# Fitting a minibinder to the helical face of a YCII-related domain

The surface we are looking at is a patch of helices on a YCII-related domain-containing protein from Pseudomonadota. It mixes alanines, prolines and aromatic rings with polar and charged side chains, and an 86-residue minibinder covers it with a sheet of strands and the adjoining loops.

Here is the target: MRWVAIFEPMPQMHAIREQFEPAHLAYLRANQKEILLAGGLRENESAPFGGGLWVLAEMSKARAVELVEQDPYFIHSKRGYKLLQWGKALQEISVTL

And here is the starting binder: MLSEKEIEELKKFAKKKYPDYEVSDPDVYEIKLSDGEEGYLLVFFLRDKGSKSDAYDKMLFVTVRKSNLEIVMEHTAKLSPGYKPR

A model of the two together, with the target as the first chain:
């Protein structure tokens, strides 16, 4: 069962990114077998990236929570998030981003 | 920049706190601390000494103040299985 993590927008994320982006990227890179896609979300090209979206590999909910809550961005912000199960609509299609 | 001696002292701190683990050399980044002062972020990888695999088990993040090398924060994260050292 794959998961999606959707991180709530937080205005302070700019400051947190300035401080901890190297740690966050190192964390994502080291866990890329489980954190399959990760990125920031913004309302439009004029807005800052305040939110985020992860697509996780198949895992238990407990591991998905652990991955989210061990992220330097979560440690230093305690930003809200939703964790939802995600179903791939077209099973035969592969995408490289 | 952190000197080789200063990095080794911080590695000794990590070894003392995590005695059951082999501790990698760290990746080191310059960062701005939450109070606006300059700091360093060190990223260590930890491998259980009893493991037969060379894969790492945890990351260790250590944040220090540049002016006095005070450890401001540290935390660990359990890694995805099979992460290999460089």
């Amino acid at each position: 069962m794959r998961w999606v993590a959707i991180f709530e927008p937080m205005p302070q994320m700019h400051a947190i990114r300035e401080q901890f982006e190297p740690a966050h990227l190192a964390y994502l890179r080291a866990n890329q077998k489980e954190i399959l896609l990760a990125g920031g979300l913004r309302e439009n090209e004029s807005a800052p990236f305040g939110g985020g979206l992860w697509v996780l590999a198949e895992m238990s909910k407990a591991r998905a929570v652990e991955l989210v809550e061990q992220d330097p961005y979560f440690i230093h912000s305690k930003r809200g998030y939703k964790l939802l199960q995600w179903g791939k609509a077209l099973q035969e299609i592969s995408v490289t981003l | 920049m952190l000197s080789e001696k200063e990095i080794e002292e911080l590695k000794k701190f990590a070894k003392k706190k995590y005695p059951d683990y082999e501790v990698s050399d760290p990746d080191v980044y310059e960062i701005k601390l939450s109070d606006g002062e300059e700091g360093y972020l060190l990223v260590f990888f930890l491998r259980d000494k009893g493991s037969k695999s060379d894969a790492y088990d945890k990351m260790l993040f250590v944040t220090v103040r540049k002016s006095n090398l005070e450890i401001v924060m540290e935390h660990t994260a359990k890694l995805s299985p099979g992460y290999k050292p460089r």

At the outset, the binder's Y29 and L41 lie against target P22. Its M59 rests on target A26, Y27 and A30, and its F61 on A23, Y27 and P72. The fifth strand runs past target H76, I75, P72 and Q70, and binder residues 78 to 80 make hydrogen bonds to target R63, Q70, N31 and E34.

Every structure and every change in binding here comes from a computer model judging predicted interfaces, with nothing measured. Each candidate is made from the incumbent, the best design so far, and compared with it. Mutations always refer to the binder.

## M59Y

Variant M59Y brings a large loss in predicted affinity. The methionine, on the fourth strand, lies across target A26, Y27 and A30, and with tyrosine the model cannot settle on a reliable pose. A flexible chain can mould itself to a helix, so we may infer that a rigid ring is too bulky here. The starting design remains the incumbent.

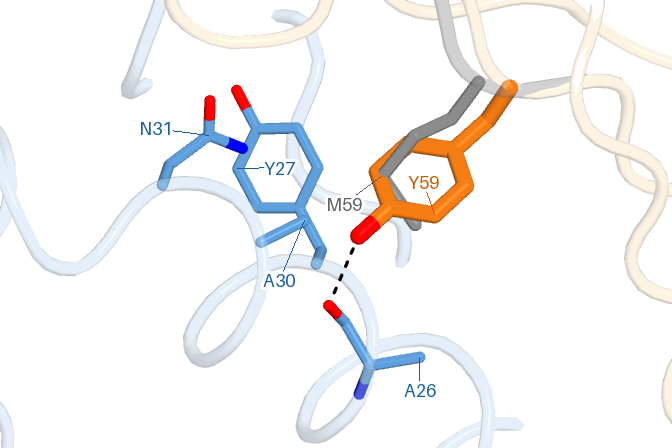
M59Y is shown beside target A26, Y27, A30 and N31, with the old side chain in gray, the new one in orange and the target's residues in blue. Here and below, any dashes link polar atoms that lie close in one sampled model; the text follows the consensus of the predictions, so the two can differ.

## I31V

The complex with the binder bearing I31V is likely tighter than with the incumbent. On the second strand, isoleucine only grazes target Q19 and P22, whereas valine sits against P22. Next door, binder K32 gains a salt bridge to target E18. Removing one carbon may let this strand settle more snugly. I31V is carried forward.

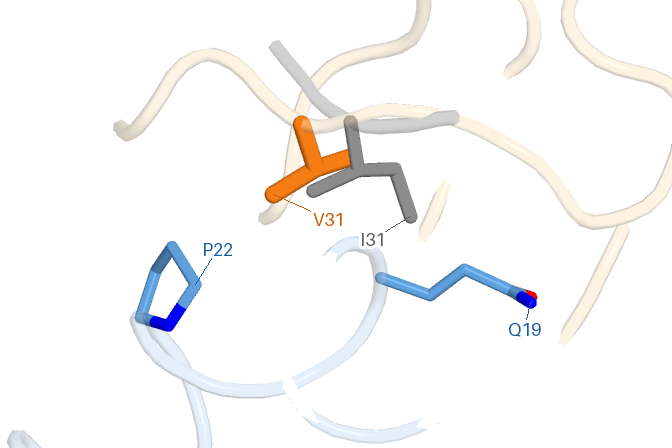
Here we see I31V with target Q19 and P22.

## G82D

Per the model, binding after G82D moves downward. Glycine and aspartate alike merely brush target K33 from this loop, so the new negative charge finds no steady partner. Elsewhere, binder K32 loses its salt bridge to target E18. The loop may depend on glycine's backbone freedom, though the contacts do not establish that. We keep the glycine.

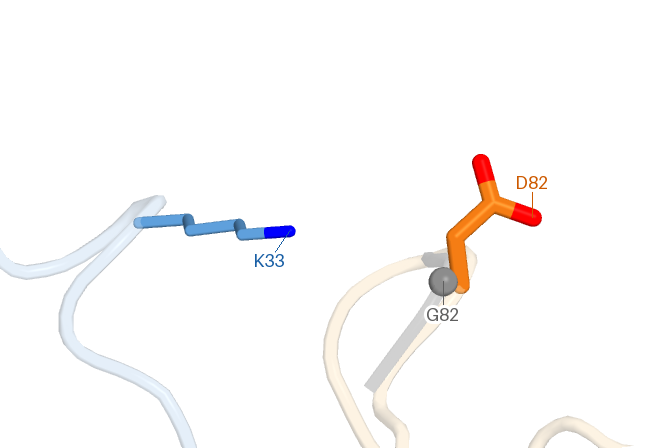
G82D is drawn next to target K33.

## K58R + P85K

Variant K58R + P85K gives a gain in predicted affinity. Position 58 is on the fourth strand and position 85 is in the tail, and neither holds a steady contact with the target before or after. The contacts leave this gain unexplained, and we cannot divide the credit. Both mutations join I31V in the incumbent.

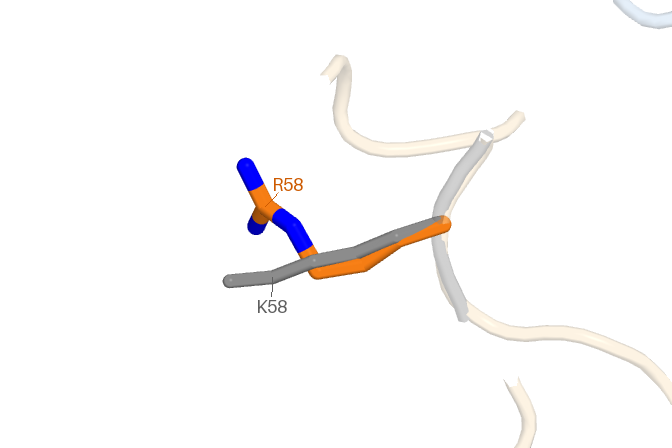
This view shows K58R, with no target residue near enough to draw.

## E30D + F61L

With E30D + F61L, the complex is likely looser than with the incumbent. Position 30, on the second strand, skims target P22 with either acid. On the fourth strand, F61 nestles among target A23, Y27 and P72, while leucine scarcely reaches P72 alone.

Binder H75 trades its packing on P72 for packing and a hydrogen bond at target Q70, and binder S34 loses its hydrogen bond to target Q19. Losing the ring's broad surface is a plausible cause, although the pair does not isolate it. Neither mutation is kept.

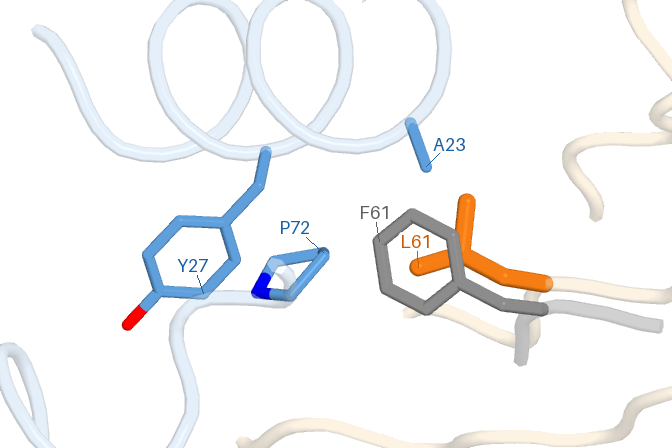
F61L appears among target A23, Y27 and P72.

## Y29V + L33N

Modelled binding falls after Y29V + L33N, both on the second strand. Y29 lies against target P22, a natural pairing of an aromatic ring with proline, and the shorter valine hardly reaches it. Position 33 stays at the fringe of target Q19.

Farther off, binder F61 leaves target P72, and binder M73 leaves target F20 and H76. The whole sheet may sit less well, but we cannot say which mutation is responsible. The incumbent stands.

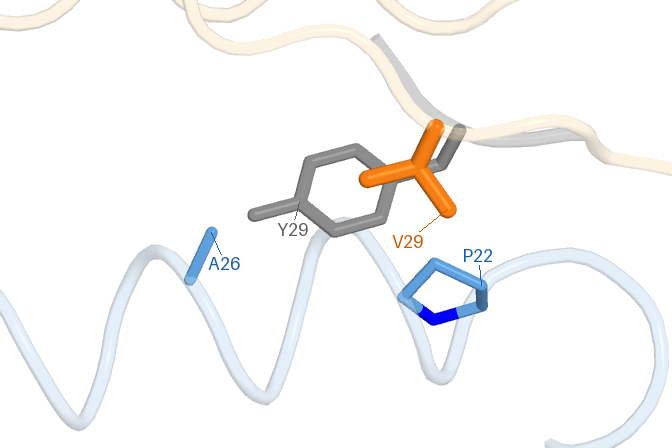
Y29V is shown with target P22 and A26.

## S34L

Variant S34L shows a loss in predicted affinity. This loop residue hydrogen-bonds to target Q19 through its backbone, and leucine preserves the bond while adding packing against Q19. An added contact, then, need not mean an improvement. Perhaps a small polar residue suits this polar edge better, but the contacts do not account for the loss. Serine stays.

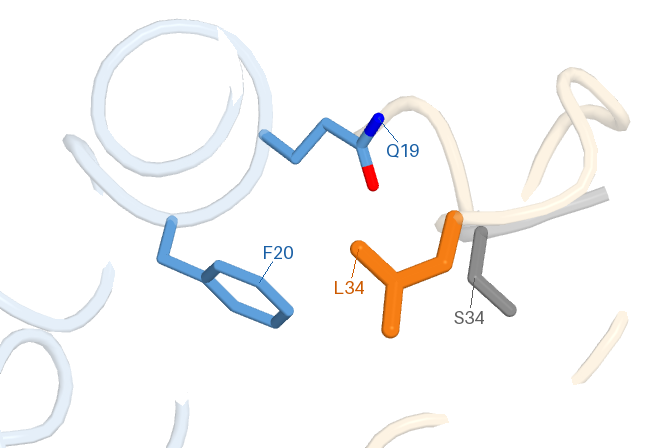
Here S34L is drawn beside target Q19 and F20.

## M73E + K78I

The complex formed with M73E + K78I is likely far looser than with the incumbent. Both positions are on the fifth strand. M73 lies against target F20 and H76, and glutamate retains only H76. Position 78 keeps its backbone hydrogen bonds to target R63 and Q70, while binder H75 slips off target P72.

A charge is probably a poor neighbour for F20, and isoleucine may be ill suited to the polar surroundings of position 78. Either could contribute, and both are discarded.

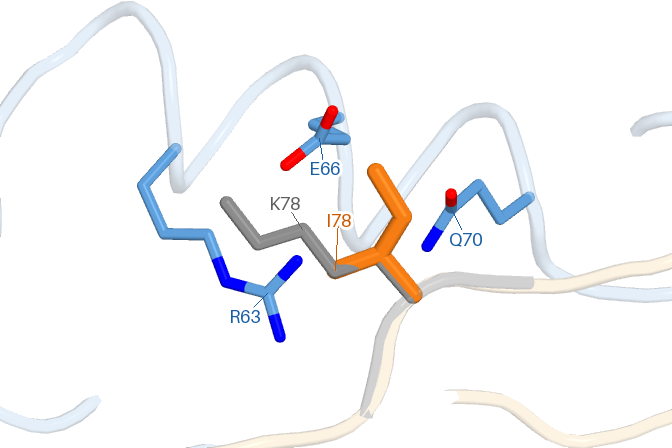
K78I is shown with target R63, E66 and Q70.

## K32R + G82I

Per the model, binding drops sharply after K32R + G82I. In this incumbent, K32 on the second strand only lightly touches target E18 and Q19, and arginine grazes Q19 alone despite having the same charge. Isoleucine at 82 now presses on target K33, but its neighbour, binder Y83, comes away from target A30.

As with G82D, replacing glycine might disturb the loop, though this time the arginine could share the blame. The incumbent is unchanged.

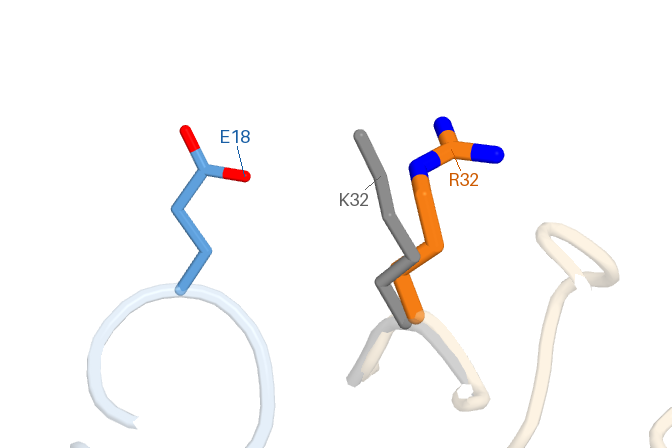
K32R appears alongside target E18.

## A77V + Y83V

Variant A77V + Y83V brings a large loss in predicted affinity. Locally, the partners stay the same: position 77 on the fifth strand meets target Y27 and Q70, and position 83 in the loop meets target A30.

The differences lie elsewhere. Binder V31 gains packing on target Q19 and binder K32 a backbone hydrogen bond with target E18. Meanwhile binder S34, F61 and H75 lose their holds on target Q19, Y27 and P72, respectively. A branched side chain at 77 may wedge the surfaces apart, or the smaller residue at 83 may give less support. We keep neither.

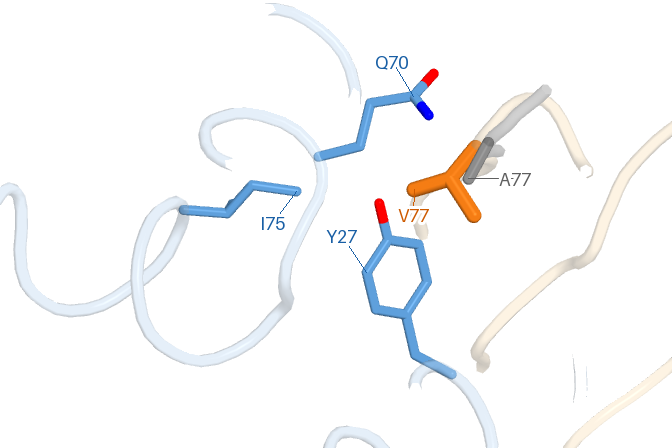
A77V is drawn with target Y27, Q70 and I75.

## M59W

The complex with the binder bearing M59W is likely much looser than with the incumbent. Where methionine fits over target A26, Y27 and A30, tryptophan leaves the model without a trustworthy pose. Tyrosine did the same, also as a single mutation, which strengthens the inference that this spot has no room for a large ring. M59 stays.

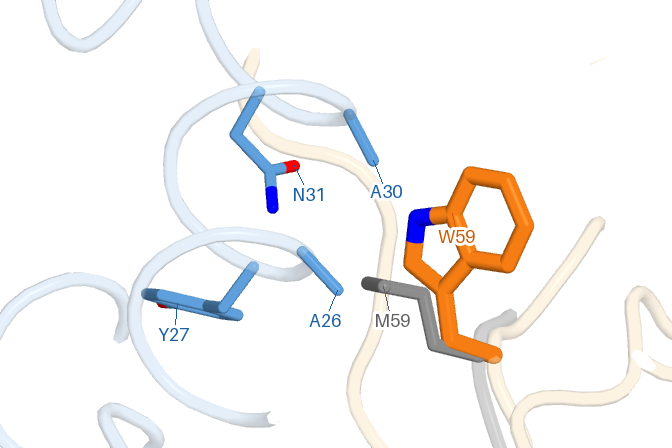
M59W is laid onto the earlier design's pose, beside target A26, Y27, A30 and N31.

## L33A + F61M

Computed binding moves downward after L33A + F61M. Position 33 remains marginal at target Q19. Unlike leucine, methionine at 61 reaches target A23, Y27 and P72, and binder H75 gains a hydrogen bond to the backbone of target Q70.

However, binder Y29, M59 and M73 lose their packing on target P22, A26 and H76, respectively. Phenylalanine's flat, rigid shape may help seat the sheet, although L33A could matter too. The incumbent holds.

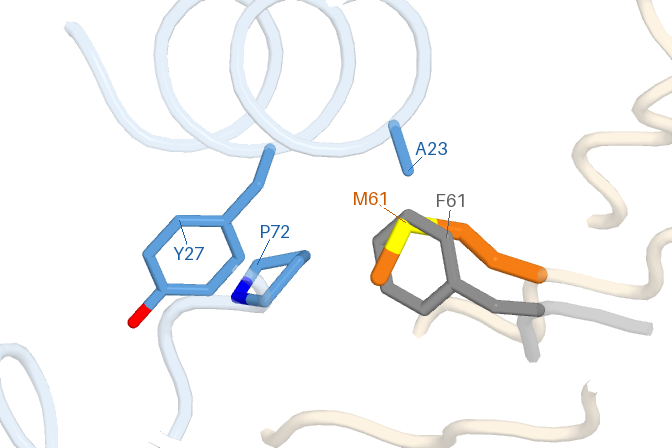
F61M is shown among target A23, Y27 and P72.

## A77S + G82R

Variant A77S + G82R gives a large loss in predicted affinity. Serine preserves alanine's packing on target Y27 and Q70 and adds a hydrogen bond to the Q70 backbone. Arginine at 82 merely skims target K33, as glycine does.

Binder V43 gains packing on target A26, but binder K78 loses its backbone hydrogen bond to target R63. A buried hydroxyl may not repay the cost of shedding water, and the loop may again miss its glycine. Both mutations are dropped.

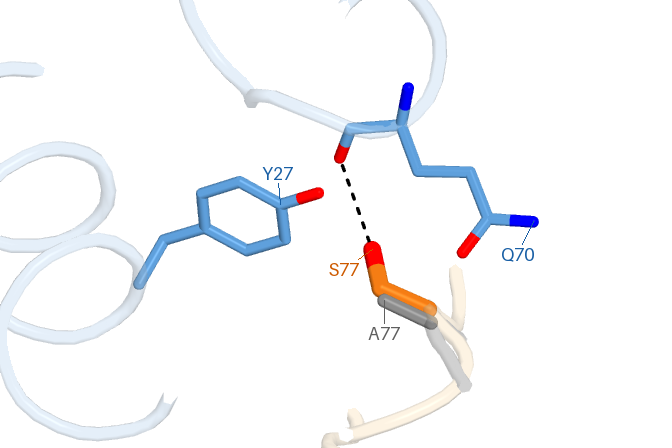
Here we see A77S with target Y27 and Q70.

## L41M + V43K

With L41M + V43K, both on the third strand, the complex is likely far looser than with the incumbent. Methionine keeps leucine's contacts with target P22 and A23. Lysine lies against target A26, which valine only brushes.

Around them, binder V31, F61 and M73 come off target P22, Y27 and F20, respectively. A long charged side chain over a nonpolar patch is the likelier culprit, though it is not tested alone. The pair is set aside.

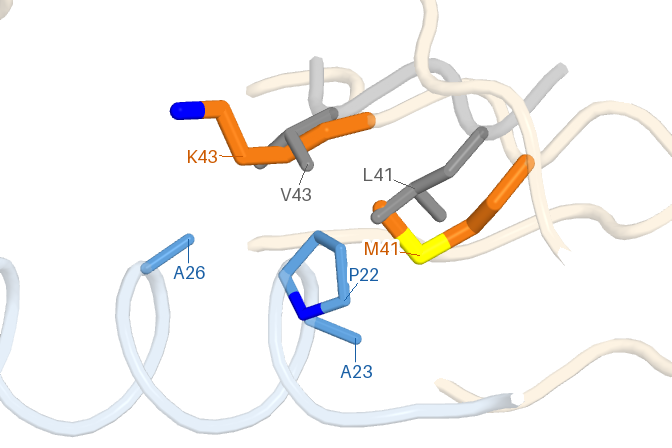
L41M and V43K are drawn with target P22, A23 and A26.

## M73T + A77Q

Per the model, binding falls steeply after M73T + A77Q. In the incumbent, M73 covers target F20 and H76, and A77 tucks against target Y27 and Q70. The candidate has no dependable pose, so we have no new contacts to read. Threonine may be too short for the first site, and glutamine too large for the second. Neither is carried forward.

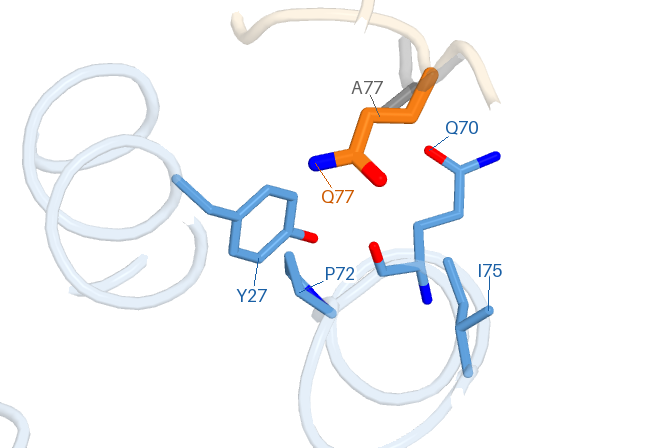
A77Q is shown with target Y27, Q70, P72 and I75.

## E30L + M73L

Variant E30L + M73L brings a gain in predicted affinity. Position 30 still only grazes target P22. Leucine at 73 keeps the packing on target F20 and H76, while binder F45 loses its contact with target A30.

Leucine may offer the rings a nonpolar surface with less flexibility to give up, and removing the acid at 30 may help near target E18. No new contact explains the gain, and the credit belongs to the pair. This candidate becomes the incumbent.

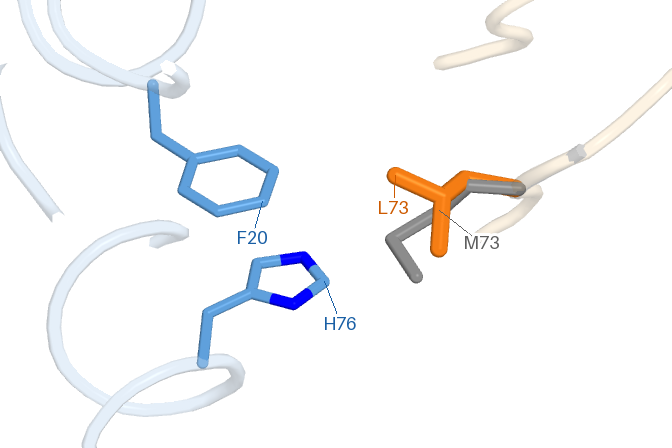
M73L appears beside target F20 and H76.

## The resulting design

The best design overall carries E30L + I31V + K58R + M73L + P85K. Its modelled interface is confident, and its predicted binding is far better than that of the starting design.

Here is its sequence: MLSEKEIEELKKFAKKKYPDYEVSDPDVYLVKLSDGEEGYLLVFFLRDKGSKSDAYDRMLFVTVRKSNLEIVLEHTAKLSPGYKKR

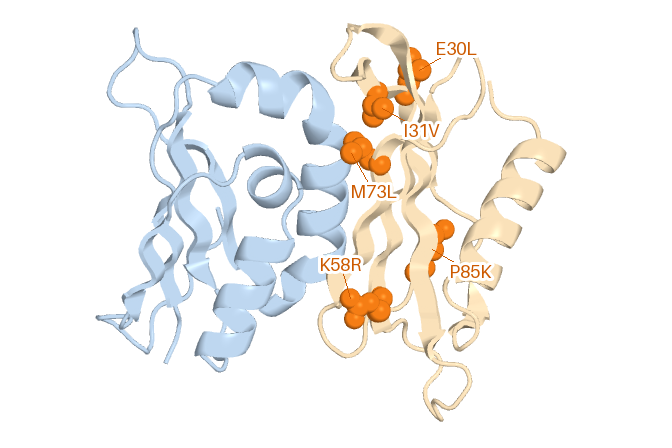
The whole final complex is shown with the target in pale blue, the binder in pale orange and the side chains that differ from the start as orange spheres.

## What this target wants

The predictions favor a close, largely nonpolar fit along the helices. On the binder, that means Y29, a compact V31 and L41 around target P22, a slender M59 over target Y27 and A30, and an aromatic F61 among target A23, Y27 and P72. Along the fifth strand, they favor leucine at 73 against target F20 and H76, H75 against target P72 and I75, and a small alanine at 77 against target Y27 and Q70.

Polar contacts hold the edges. Binder K32 pairs with target E18, and the S34 backbone bonds to target Q19. The backbones of binder K78 and L79 engage target R63, with K78 also reaching Q70. Binder S80 bonds to target N31 and E34, while L79 and Y83 cover target A30.

Single mutations argue against large rings at binder position 59, leucine at 34 and aspartate at 82, where glycine is the safest choice. Paired mutations suggest, less firmly, avoiding a charge at 43, polar residues at 73, anything larger than alanine at 77, and the loss of the rings at 29, 61 and 83. Throughout, the predictions favor preserving the fit of the whole sheet over adding a contact at one spot.